# Substitutions in a minibinder against a Streptomyces DUF7455 protein

A helical phenylalanine sits among leucines and charged side chains at this site on the target, a DUF7455 domain-containing protein from Streptomyces. A 93-residue minibinder lays its first helix across it.

Target sequence: MTTVLTPASPLTAADRCDRCGAQAYLRVVLISGGELLFCAHHGRKFEPELKKIAAEIQDETDRLNAVQATAADEEQH

Starting binder: SEEERRLIDRIEILALEVRALLRQVRSRREFERRARRELGSYRRAAAISLNLVFNVPPSRIERELEKDSIAELEAVIEVHRRMIRIAREAIAQ

This is the structural model for those sequences.
């Protein structure tokens, strides 16, 4: 049952939050087989419900901290 | 209310989940026809749920649900869970 894990591709500016369209910093692989992308704000908002149905969560929100250290142009929420 | 907000959040996620699974289904038209046939007994909840998946932008889902009762929201959740099962079966073939 255990398989070789393929590292997830890094999220880029082309990856958009499924809820609002802002840049995504969270990728959720669902137990059902689907995938959802969220910005930091909506990832936090939906976290309690997402934890119940996620098989894997790729959290890149620490990249937002690095951007905030130099510019705050990604905070629209 | 806080309970309504939690149920609406769950519906938003479930609708996004159905949409994500539908990207993998071979025919969205066949899924819609099957869902309408199998879920018609849910009446209004089925109509709401299909509208949320196919027609309503994700950012607008909360507004579509804000006047529904707890009982109505719970029925919509049940319909979405059934749509997920139908979609998974269609993907597995």
């Amino acid at each position: 049952m255990t398989t070789v894990l393929t590292p997830a591709s890094p999220l880029t500016a082309a990856d958009r939050c499924d809820r609002c369209g802002a840049q995504a910093y969270l990728r959720v692989v669902l137990i059902s087989g689907g995938e959802l992308l969220f910005c930091a704000h909506h990832g936090r908002k939906f976290e309690p419900e997402l934890k119940k149905i996620a098989a894997e969560i790729q959290d890149e929100t620490d990249r937002l901290n690095a951007v905030q250290a130099t510019a705050a142009d990604e905070e629209q929420h | 209310s806080e309970e309504e907000r939690r149920l609406i959040d769950r519906i938003e996620i479930l609708a996004l989940e159905v949409r994500a699974l539908l990207r993998q289904v071979r025919s969205r038209r066949e899924f819609e026809r099957r869902a309408r046939r199998e879920l018609g007994s849910y009446r209004r909840a089925a109509a709401i749920s299909l509208n949320l998946v196919f027609n309503v932008p994700p950012s607008r889902i909360e507004r579509e649900l804000e006047k529904d009762s707890i009982a109505e929201l719970e029925a919509v959740i049940e319909v979405h869970r059934r749509m997920i099962r139908i979609a998974r079966e269609a993907i597995a073939q």

Every structure and effect on binding described here is computed, not measured. Each variant is compared with the baseline, the best design so far, and only improvements carry forward.

## E12D and E17F

In the E12D/E17F variant, the predicted interaction is preserved. The binder's shorter Asp12 keeps the salt bridge to target Arg19. Binder Phe17 still rests on target Leu30 and trades a hydrogen bond with Ser32 for packing, perhaps an even exchange.

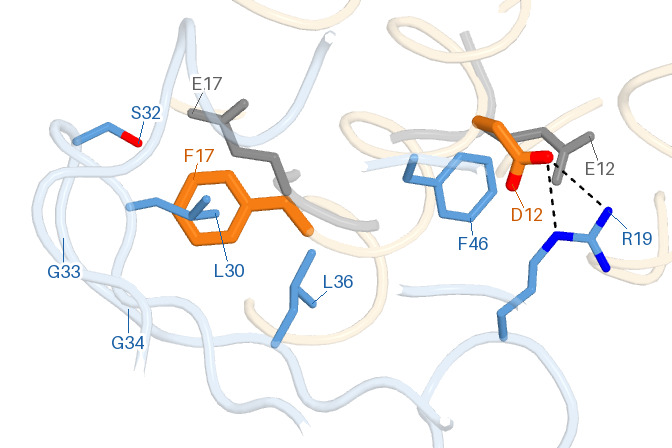
E12D and E17F, old side chains gray and new orange, with target Arg19, Leu30, Ser32 and Phe46 in blue. These views use one predicted model apiece and draw its polar contacts as dashes; the text follows the consensus of the predictions, so the two can differ.

## I13M and S59W

The binder bearing I13M and S59W is predicted to stick less well than the baseline. Binder Ile13 lies against target Phe46, Glu49 and Leu50; methionine also reaches Phe38 and Ile53, but binder Asp9 loses its contact with Phe46. Binder Trp59, like serine, only grazes target Arg19. Touching more residues need not mean fitting better.

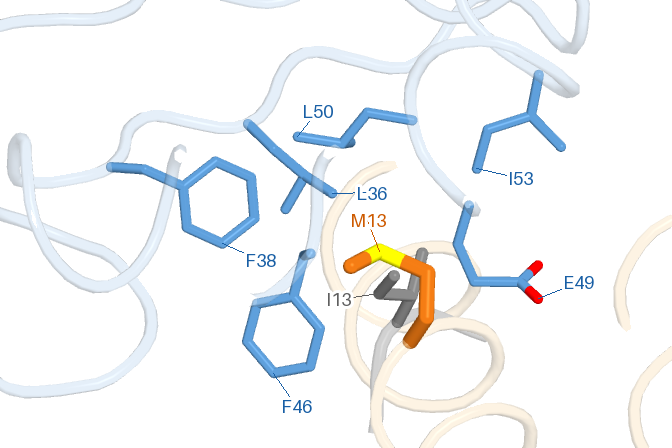
I13M with target Phe38, Phe46, Leu50 and Ile53.

## R10H and R88S

If you make R10H and R88S, predicted binding goes up, and both carry forward. Binder His10 replaces a salt bridge to target Glu49 with a hydrogen bond and packs against Lys52, plausibly easing charge repulsion. Binder Ser88 gives up arginine's contact with target Ser32. Either substitution could be responsible.

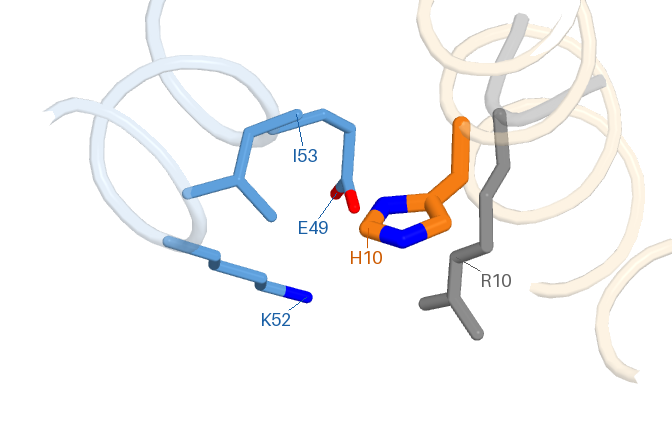
R10H with target Glu49 and Lys52.

## D9S and I13M

Predicted affinity for the D9S/I13M variant goes down. Binder Ser9 loses aspartate's salt bridge to target Lys45 and most of its contact with Phe46. Binder Met13 gains target Phe38 but loses Ile53. Methionine now appears in two weaker variants, though never alone.

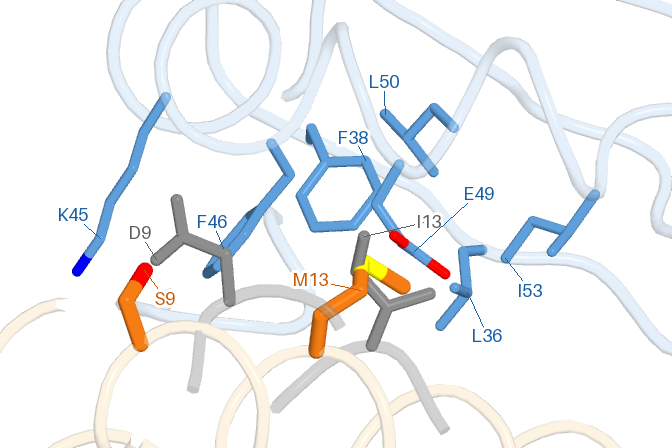
D9S and I13M with target Phe38, Lys45 and Phe46.

## I13V and E74R

With I13V and E74R, the binder likely ranks above the baseline, so both are kept. Binder Val13 retains target Phe46, Glu49 and Leu50 while releasing Ile53; binder position 74 makes no lasting contact either way. Binder Arg23 and Gln24 gain hydrogen bonds to the target backbone at Glu35 and Gly33, suggesting that the smaller valine lets the helix settle differently.

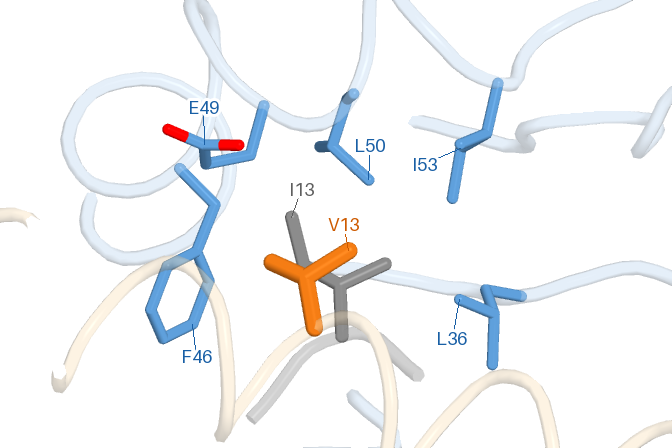
I13V with target Phe46, Glu49, Leu50 and Ile53.

## S59Q and I84Q

In the S59Q/I84Q variant, the modelled interaction is about as strong as before. Binder Gln59 still only brushes target Arg19. Binder Gln84 settles against target Ser32, and binder Glu17 reaches target Ile53, without evident benefit.

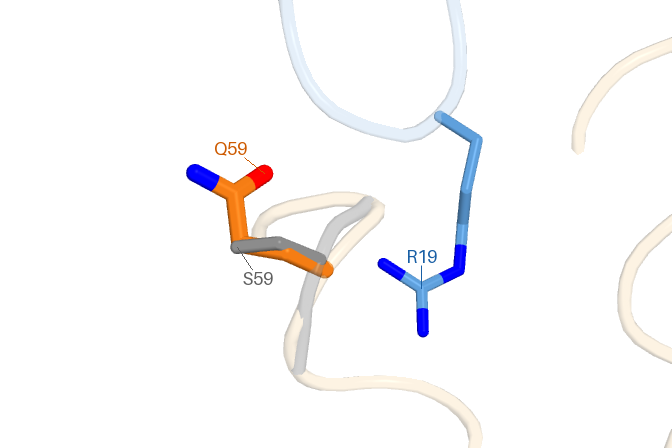
S59Q with target Arg19.

## A20Y and S88T

The binder bearing A20Y and S88T is expected to stick about as well as the baseline. Binder Tyr20 lies on target Gly34 and Glu35, along a strand that alanine only skims, while binder Thr88 stays marginal. Losses elsewhere, including binder Glu12's salt bridge to target Lys45, may offset the new packing.

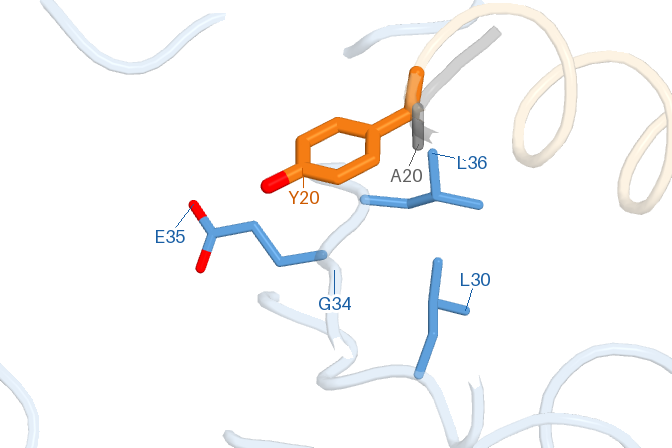
A20Y with target Gly34, Glu35 and Leu36.

## R23Y and P58E

If you make R23Y and P58E, predicted binding goes down. Binder Tyr23 loses arginine's hydrogen bond to the backbone of target Glu35. Binder Glu58, like proline, hardly meets target Asp18 and Arg19. The lost bond is the visible difference, though an acid near Asp18 could also cost something.

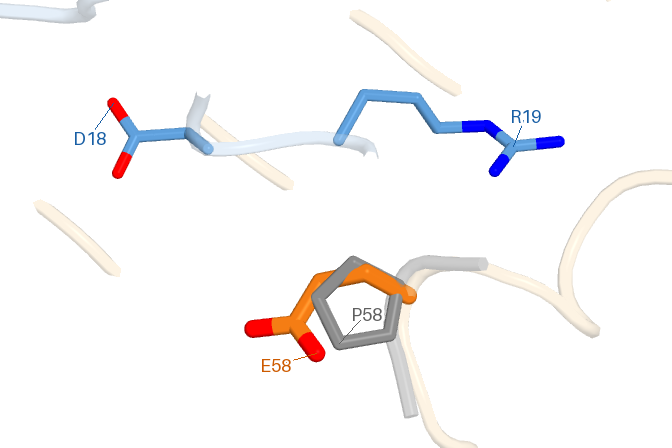
P58E with target Asp18 and Arg19.

## H10R and I11A

Predicted affinity for the H10R/I11A variant goes up, making it the baseline. Binder Arg10 recovers its salt bridge to target Glu49, along with its proximity to positive Lys52. Binder position 11 has no steady target contact before or after, while binder Ala20 now meets target Leu36.

Both removing and restoring Arg10 accompany improvements, so neither residue is clearly preferred. Ala11 may act indirectly, but the contacts do not show how.

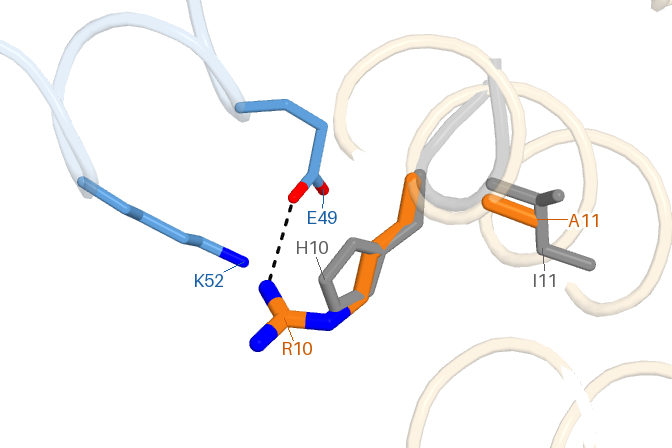
H10R and I11A with target Glu49 and Lys52.

## L16E and L21E

With L16E and L21E, the binder likely ranks far below the baseline. Binder Leu16 ordinarily covers target Leu36 and Phe38, and binder Leu21 rests on target Ser32 and Gly33. The variant cannot be placed reliably, so its contacts are unknown. Burying a charge against the hydrophobic residues is a plausible penalty, because a carboxylate would shed water without gaining a partner.

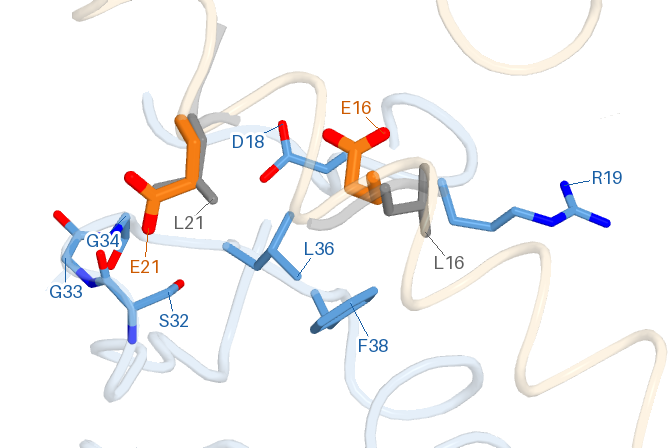
L16E and L21E laid onto the earlier design's pose, with target Ser32, Gly33, Leu36 and Phe38.

## D9N and Q24V

In the D9N/Q24V variant, the computed interaction is preserved. Binder Asn9 leans on target Phe46 as aspartate does, suggesting that this baseline needs no charge there. Binder Val24 loses the hydrogen bond to target Gly33, which appears dispensable here.

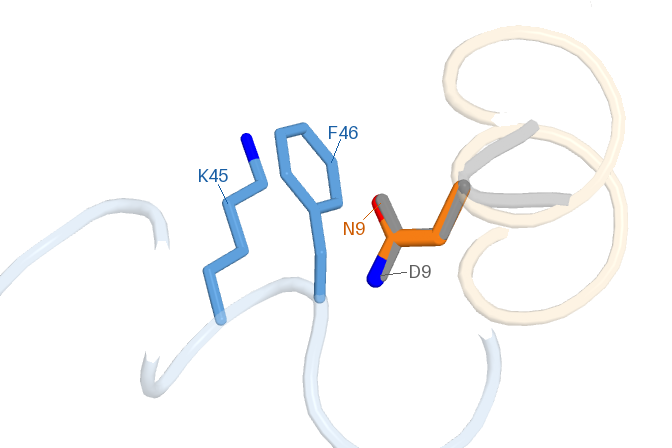
D9N with target Lys45 and Phe46.

## R5L and E62M

The binder bearing R5L and E62M is predicted to hold about as well as the baseline. Binder Leu5 removes a positive charge near target Lys45, while binder Met62 forfeits salt bridges to target Arg19 and Lys45. Relief and loss may cancel, or both may be small.

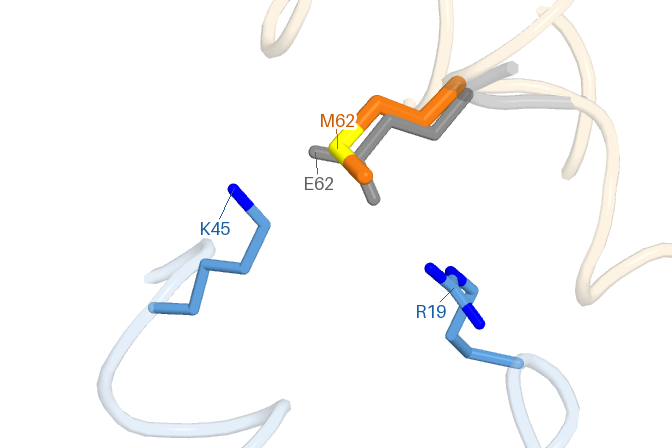
E62M with target Arg19 and Lys45.

## V13I and S59G

If you make V13I and S59G, modelled binding goes down. Binder Ile13 regains target Leu50, but binder Ala20, Arg23 and Gln24 lose their contacts along the target strand. This fits the idea that valine seats the helix better. However, binder Gly59 also loses a backbone hydrogen bond to target Arg19, so the cause remains open.

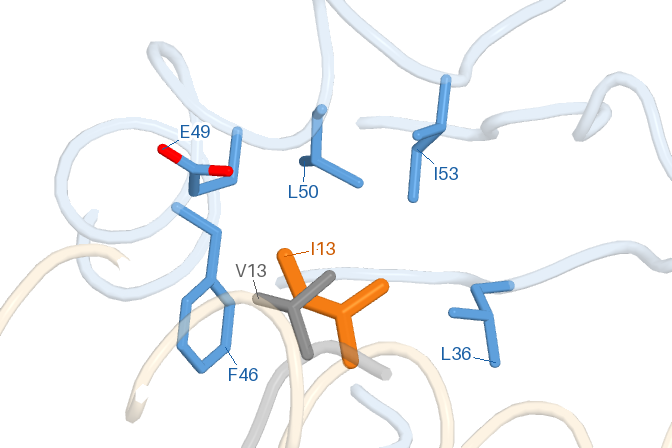
V13I with target Phe46, Glu49 and Leu50.

## S59D and E62P

Predicted affinity for the S59D/E62P variant stays about the same. Binder Asp59 loses the backbone hydrogen bond to target Arg19. Binder Pro62 rests against that arginine but gives up glutamate's salt bridges. These polar contacts from the fourth helix therefore seem replaceable.

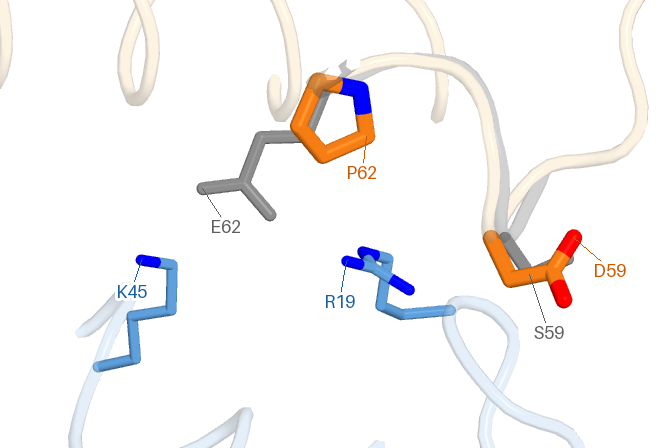
S59D and E62P with target Arg19 and Lys45.

## E17S and P58D

With E17S and P58D, the binder is predicted to fall far below the baseline. No trustworthy arrangement of the complex emerges. Binder Glu17 spans target Leu30 and hydrogen-bonds to Ser32, and serine may be too short for that job. Alternatively, replacing binder Pro58 may loosen its helix or repel target Asp18; both acids tried there accompany losses.

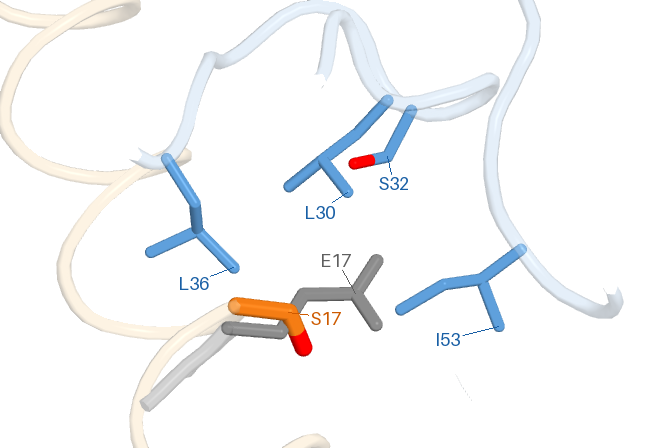
E17S with target Leu30 and Ser32.

## E12D and V13R

In the E12D/V13R variant, the predicted interaction is greatly weakened, leaving the binder's placement uncertain. In the baseline, binder Glu12 pairs with target Arg19, and both binder positions touch target Phe46. Since E12D is tolerated alongside E17F, suspicion falls on Arg13, which would force a long, charged side chain into a largely hydrophobic spot.

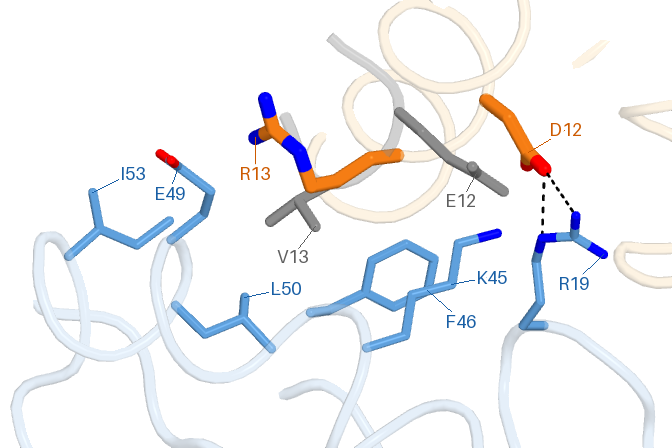
E12D and V13R with target Arg19, Phe46, Glu49 and Leu50.

## The resulting design

The best design is the baseline established by H10R and I11A, with far better predicted binding than the start. It carries I11A, I13V, E74R and R88S, with position 10 back at arginine.

Final binder: SEEERRLIDRAEVLALEVRALLRQVRSRREFERRARRELGSYRRAAAISLNLVFNVPPSRIERELEKDSIAELRAVIEVHRRMIRIASEAIAQ

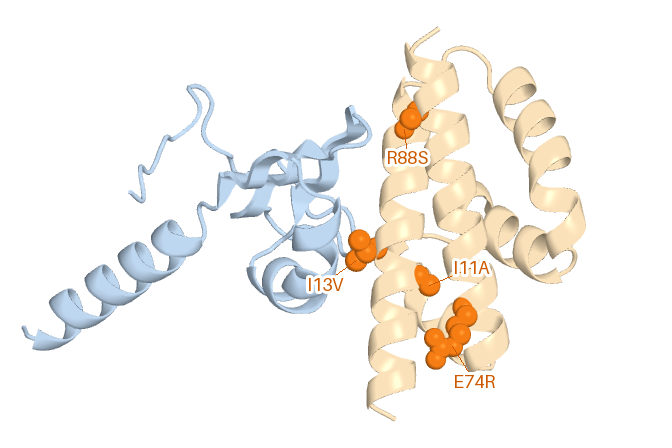
The final complex, target pale blue and binder pale orange, with side chains that differ from the start as orange spheres.

## What this target wants

The predictions favor a first helix that presents small, hydrophobic Val13 to target Phe46 and leucine at position 16 to target Leu36 and Phe38. They also favor binder Leu21 against target Ser32, and a binder residue 17 long enough to reach target Leu30, whether glutamate or phenylalanine.

Around this core, the favored designs pair an acid at binder position 12 with target Arg19, arginine or histidine at binder position 10 with target Glu49, and binder Arg23 with the backbone of target Glu35. Binder positions 20, 24 and 62 appear more forgiving.

The predictions argue against methionine or arginine at binder position 13, acids at 16 and 21 or at 58, and serine at 9 or 17. Because the substitutions come in pairs, each single-position preference remains an inference.